The target is a Bacteroidales protein containing a peptidase S9 (prolyl oligopeptidase) catalytic domain, and the sequence here may cover only one domain of it.

Target sequence: MGSSAGGHLAATLSTHHTIQNRPAFQILLYPVISMDTTITHLGSYHQLLGAHPSKALVNLYSNELQVNTQTPPTFITLCHDDKTVSPENSIRYYQALLQNNISAEMHIYPKGGHGFAFNENFKYINPLLTSLKYWLSNTLKNL

The binder is a 64-residue minibinder.

Starting sequence: MISINEDGEVLYEVTDKDGRTFYFVQDEDVAYMSDEDGNLLGEVEAVDIDTIEERAAFLERLLQ

Predicted complex (target, then binder):
Amino acid sequence: MGSSAGGHLAATLSTHHTIQNRPAFQILLYPVISMDTTITHLGSYHQLLGAHPSKALVNLYSNELQVNTQTPPTFITLCHDDKTVSPENSIRYYQALLQNNISAEMHIYPKGGHGFAFNENFKYINPLLTSLKYWLSNTLKNL
Amino acid sequence: MISINEDGEVLYEVTDKDGRTFYFVQDEDVAYMSDEDGNLLGEVEAVDIDTIEERAAFLERLLQ
């Protein structure tokens, strides 16, 4: 099970950072975002929050609820068929970014499951790398 | 490319196609990216069972 809350951690840091430590961008690959038990990754939920977290704690660590105007530009990618982390995590986060006028780019591929970015046999690896390289290059240029 | 700093953190560096070097500090599923002067630029996260070598290879490809 390991450290399964990684995507959630990056999104949490971006929504709760101070101005001095604010990252200028975030790249989220098939992230866990919400602690809503209907869509969360339960392993990450239990590791982060324990067995019986308060509703307030669940809301605090549901990063789609914590996006604000200081949240950095964000690139998100995921596959429709991810059975490990529900695509709803990314979709809700993207909606929150949109509502807060945060620069957001999201790519959803039809097939590839979870962990596809590290698999060179991923059918859409070339379109993914093309879009991500372009996004990162532009993002770094504007810093 | 892969090393461990004085605090025990896994560190790796990647040089982009233009010869600029970026530093990555790995903390669980997040790689924090810095420039040559140590300025924090951003973060890359994947929730998964990947190895540090797989992450470093991906970031090398991303910056080429």

The site centers on a target strand, F25 to L29, flanked by helices and loops. In the starting design, the binder's fifth strand (around positions 41 to 46) pairs with it through backbone hydrogen bonds. The following binder loop reaches target H114, and the binder's helix lies against target F118, L132 and L136. All structures and binding effects described here come from computation, and none is measured in a laboratory.

## Design 1

G42->I is predicted to be harmless, ranking about level with the starting design. The binder's glycine only grazes target P23, A24 and F25, whereas isoleucine rests against target M1, F25, Q26 and I27. The pose shifts, bringing binder R20 to target L140 but separating binder M33 from target F25 and binder L41 from target L143. These gains and losses may cancel, and the starting design remains the running best.

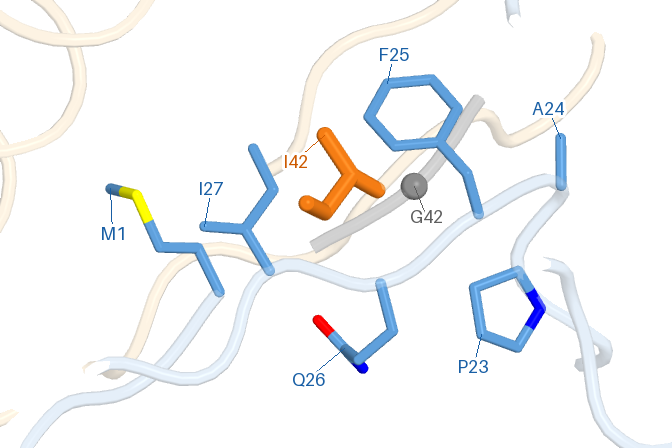
G42->I beside target M1 and P23 to I27, with the old side chain in gray, the new one in orange and target residues in blue. Here and below, any dashes link polar atoms that lie close in one sampled model; the text counts only contacts that most of the models share.

## Design 2

E43->L/V44->S/E45->L/D50->S underperforms badly in silico. In the running best, binder E43 and E45 pair with the target strand, V44 covers target I27, and D50 meets target F118. The variant yields no reliable model of the complex. Rewriting so much of the pairing strand may unsettle it, but no single mutation can be blamed.

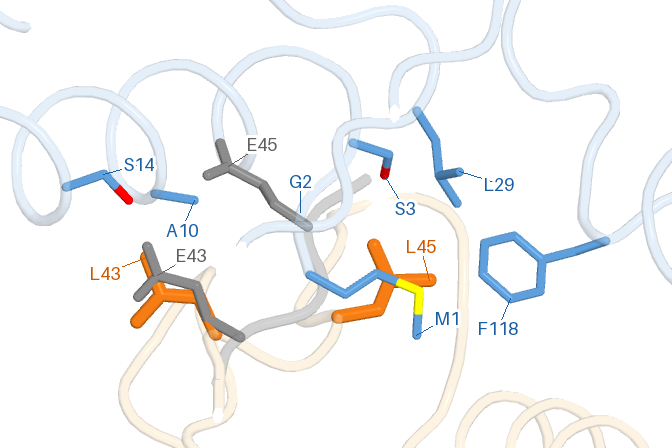
E43->L and E45->L, with target residues including S3, A10, L29 and F118.

## Design 3

F58->L/L62->R is predicted to be very harmful. Binder F58 normally sits against target L29, A117 and F118, and binder L62 against target L132, K133 and L136. The variant cannot be placed with confidence. Shrinking the ring and adding a charge plausibly suit this largely nonpolar surface poorly, though the two effects are not separated.

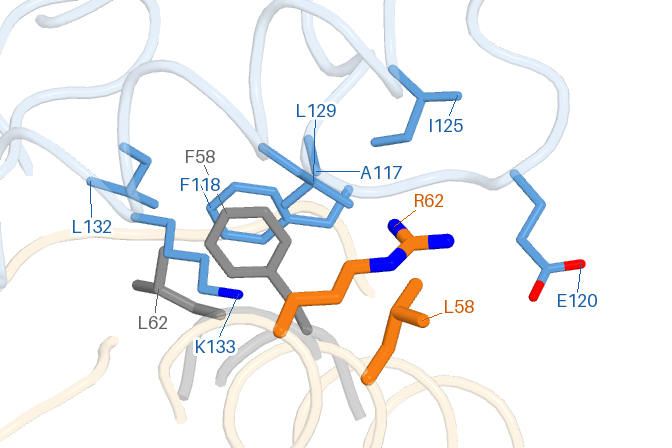
F58->L and L62->R among target A117, F118, L129, L132 and K133.

## Design 4

L40->A/L41->A/R61->Q/L63->I underperforms by a wide margin in silico, leaving no trustworthy pose. The alanines remove binder side chains that lie against target N21, P23 and L143. Glutamine cannot keep binder R61's salt bridge to target E120, while binder L63 only brushes target L136 to begin with. Any of these changes could contribute.

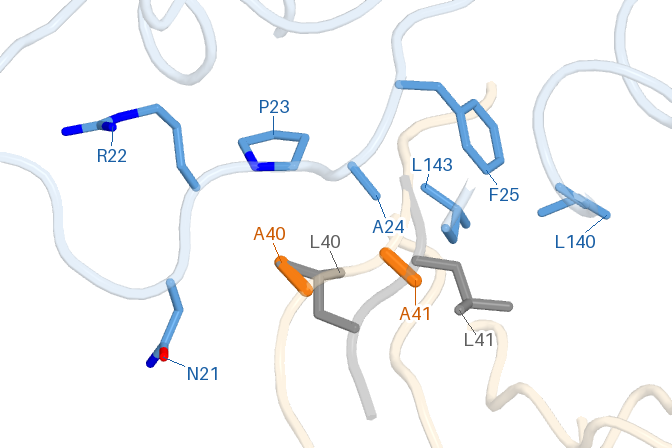
L40->A and L41->A near target N21 to F25, L140 and L143.

## Design 5

L40->W/E45->V is predicted to be strongly harmful. Tryptophan keeps the contacts with target N21 and P23 and adds R22. Valine reaches target G6 and G7 and stays paired with I27, but loses the backbone hydrogen bond to target L29. Binder V47 also loses its bond to target H114. Looser pairing at this end of the strand may outweigh the added contacts.

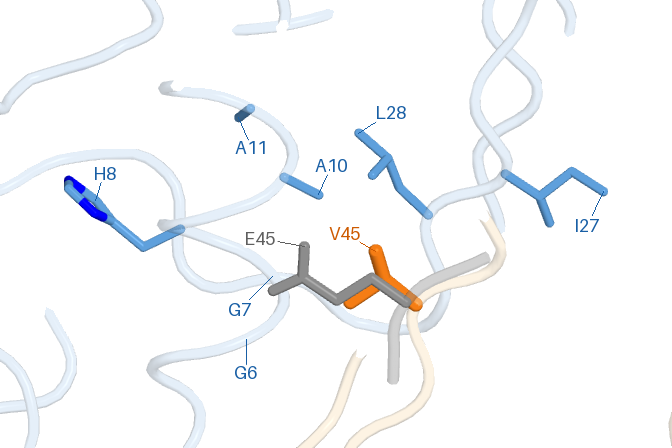
E45->V with target G6, G7, H8, A10, I27 and L28.

## Design 6

With E54->V, the binder underperforms severely in silico and has no dependable pose. Binder E54 makes only glancing contact with target F118, so the interface does not explain the loss. Valine's low helix propensity might disturb the binder's own helix.

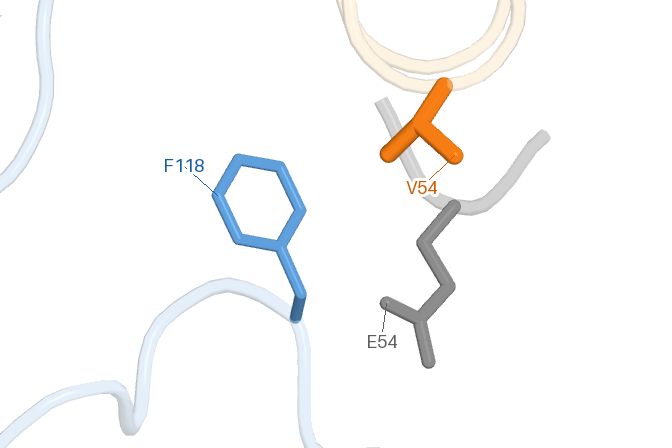
E54->V beside target F118.

## Design 7

V47->T is predicted to be helpful and becomes the running best. The binder's valine touches target S4, G7 and V32 and makes a backbone hydrogen bond to target H114. Threonine keeps that bond and trades the other contacts for a direct one with H114. It has nearly valine's shape, with a hydroxyl replacing a methyl, which may better suit the neighborhood of a polar histidine.

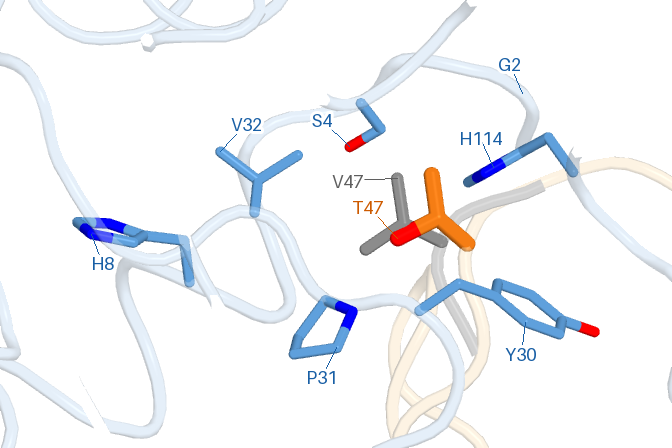
V47->T with target S4, H8, Y30, V32 and H114.

## Design 8

V44->P is predicted to do great harm, and no credible complex emerges. Binder V44 rests on target I27, between two binder residues that hydrogen-bond to the target strand. Proline lacks an amide hydrogen and restricts the backbone, so it probably distorts the strand in the middle of the pairing.

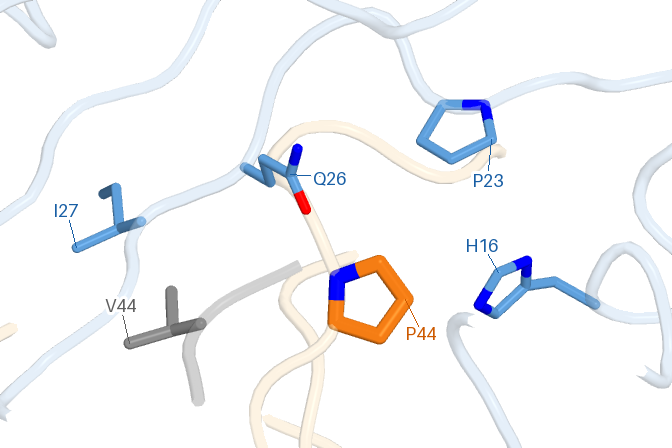
V44->P, laid onto the earlier design's pose, with target H16, P23, Q26 and I27.

## Design 9

L40->I underperforms sharply in silico, despite being a conservative swap. The binder's leucine lies against target P23, while isoleucine only skims R22 and P23. The pose shifts, and a salt bridge gained between binder R61 and target E120 does not compensate. Branching next to the backbone may fit this loop poorly, suggesting that shape matters as well as hydrophobicity.

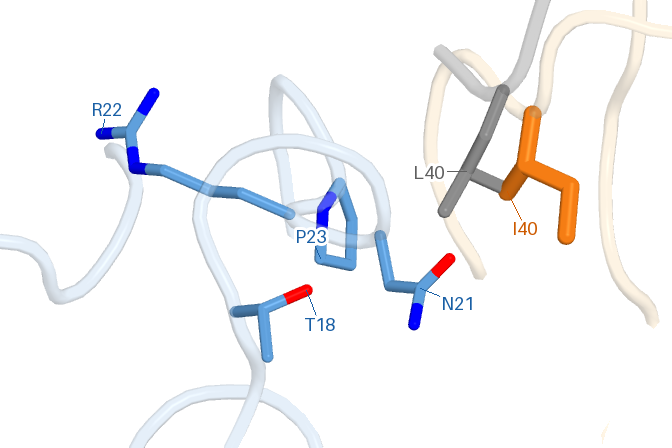
L40->I near target T18, N21, R22 and P23.

## Design 10

S34->Y/R55->V outperforms the running best in silico and replaces it. Binder S34 has no consistent partner, but tyrosine reaches target L13. At binder position 55, valine keeps arginine's contact with target F118 using a small, uncharged side chain. As the pose shifts, binder D48 hydrogen-bonds to target H114 and binder R61 meets target L129, while binder T47 loses its backbone bond to H114. Better nonpolar matching is a plausible cause, though neither mutation is tested alone.

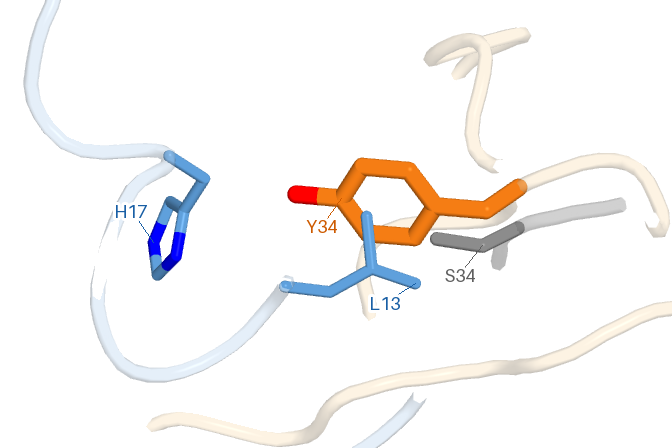
S34->Y with target L13 and H17.

## Design 11

On its own, E43->V is predicted to be harmful. Like the glutamate, valine touches target P23 and Q26 and pairs with F25 and I27. The losses appear along the binder's helix, where V55 leaves target F118, F58 leaves target L129 and L62 leaves target K133. The local contacts do not explain this distant loosening.

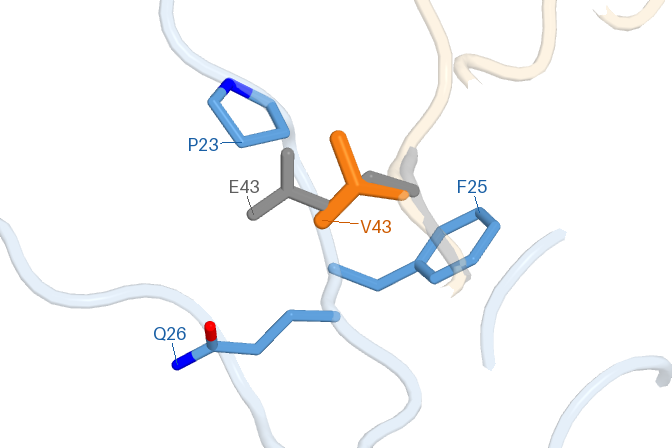
E43->V alone, beside target P23, F25 and Q26.

## Design 12

E43->V/D48->Q/T51->S/I52->V is predicted to be helpful, and all four mutations enter the running best. Binder V43 now reaches target A10 as well as P23 and Q26, and keeps its backbone pairing. Binder Q48 gives up aspartate's hydrogen bond to target H114, and binder L41 loses its bond to target F25. Binder positions 51 and 52 have no lasting target contact before or after.

Since E43->V alone underperforms in silico, the gain seems to depend on the accompanying mutations. They may adjust how the loop joins strand to helix, but the contacts do not establish this.

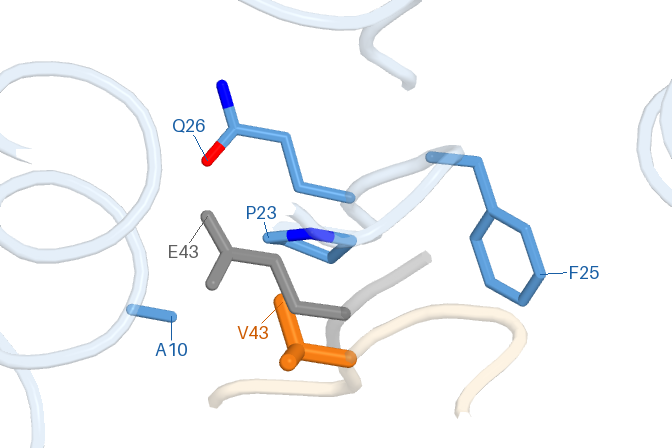
E43->V in the four-mutation design, with target A10, P23, F25 and Q26.

## Design 13

T47->S underperforms the running best in silico. Serine hydrogen-bonds to target H114 but loses threonine's snug contact with it, and binder R61 loses a hydrogen bond to target N126. Together with Design 7, this suggests that the position benefits from both threonine's hydroxyl and its methyl.

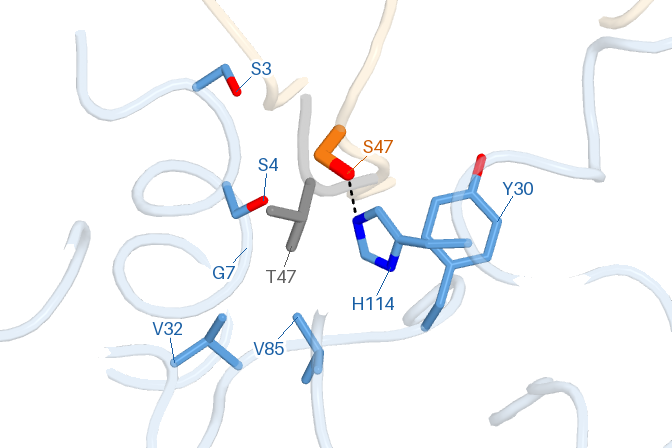
T47->S with target S4, G7, Y30, V32 and H114.

## Design 14

V44->I/L62->M is predicted to be harmless but brings no clear gain, so the running best stands. Isoleucine keeps the contact with target I27 and extends to L29. Methionine holds target L132 and L136 but lets go of K133. Both mutations preserve nonpolar character and roughly the same size, which probably explains why they are tolerated.

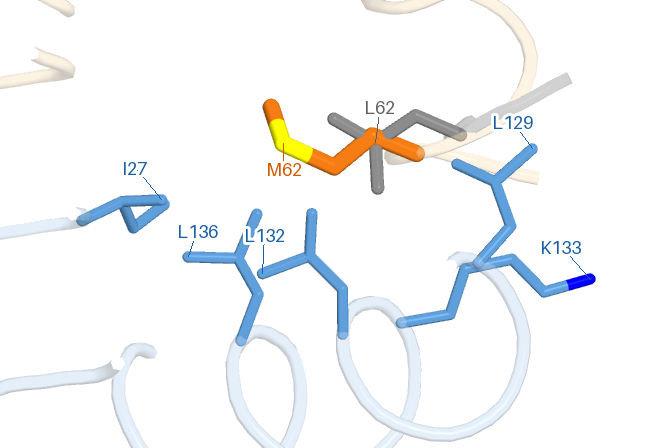
L62->M with target I27, L129, L132, K133 and L136.

## Design 15

Reversing a charge with E54->R is predicted to be harmful. Both side chains lie just at the edge of target F118, and hydrogen bonds gained from binder E45 to target G7 and from binder T47 to target H114 do not make up the difference. Again the contacts offer no explanation. With both valine and arginine underperforming in silico, the glutamate may serve the binder's own structure or charge balance.

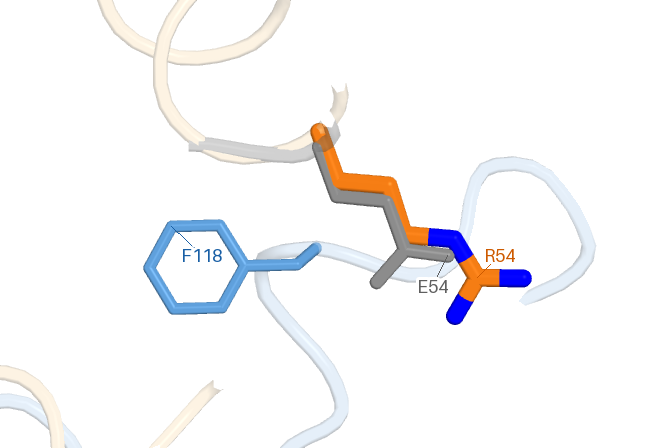
E54->R beside target F118.

## Design 16

E28->N/V43->Y/E45->I/L63->F falls far behind, underperforming heavily in silico. Binder N28 loses the contact with target S3. Tyrosine reaches target L13 and hydrogen-bonds to Q26, but loses A10 and the backbone bond to F25. Binder F63 gains a firmer contact with target L136.

In the running best, binder E45 hydrogen-bonds to the backbone of target H8 and A10. Isoleucine keeps the strand pairing but has no polar side chain to make those bonds. This loss is a plausible contributor, though it is not isolated.

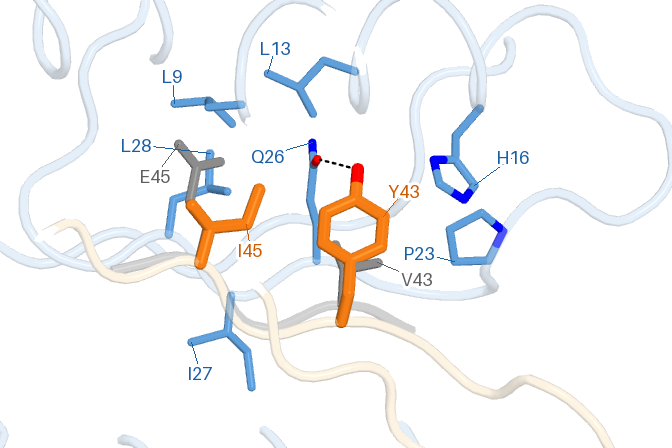
V43->Y and E45->I with target L9, L13, P23, Q26, I27 and L28.

## Design 17

E28->L/L40->D/T47->F/F58->W is predicted to be highly harmful. Binder L28 loses target S3, and binder D40 has only a faint hold on target P23. Binder F47 spreads across target V32, H41, T84, V85 and H114. Binder W58 keeps target L29, F118 and L129, adds L132 and hydrogen-bonds to the backbone of A117. The extra contacts do not offset whatever is lost. The weaker hold on P23 echoes Design 9, but the larger rings may also contribute.

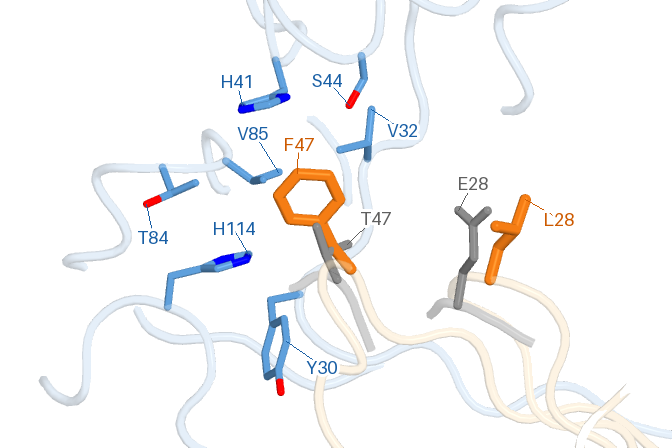
T47->F and E28->L, with target Y30, V32, H41, T84, V85 and H114.

## What the target favors

Design 12 is the overall best, carrying S34->Y/E43->V/V47->T/D48->Q/T51->S/I52->V/R55->V. It far outperforms the starting design in silico, and its interface is modelled with confidence.

Final sequence: MISINEDGEVLYEVTDKDGRTFYFVQDEDVAYMYDEDGNLLGVVEATQIDSVEEVAAFLERLLQ

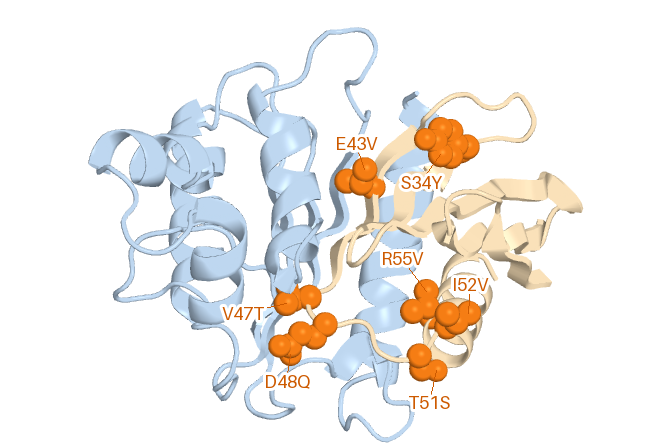
The final complex, with the target in pale blue, the binder in pale orange and the side chains that differ from the start as orange spheres.

The predictions favor a regular binder strand paired with target A24 to L29. Binder position 44 suits valine, or apparently isoleucine, over target I27. Position 45 appears to prefer glutamate, which can hydrogen-bond to the backbone of target H8 and A10, although its replacements are tested only in combinations. At the strand's ends, the predictions favor leucine at 40 against target P23 and threonine at 47 against target H114. Valine at 43 is favored only alongside the changes at 48, 51 and 52.

On the helix side, the models favor nonpolar cover: binder V55 and F58 on target F118, F58 also on target L29 and L129, and leucine or methionine at 62 on target L132 and L136. Binder V55 is supported only together with Y34.

The predictions argue against proline in the pairing strand, isoleucine at 40, serine at 47 and replacing E54 despite its marginal contact. More tentatively, they disfavor a nonpolar residue at 45, a charge at 62 and larger aromatic side chains at 40, 43, 47 or 58.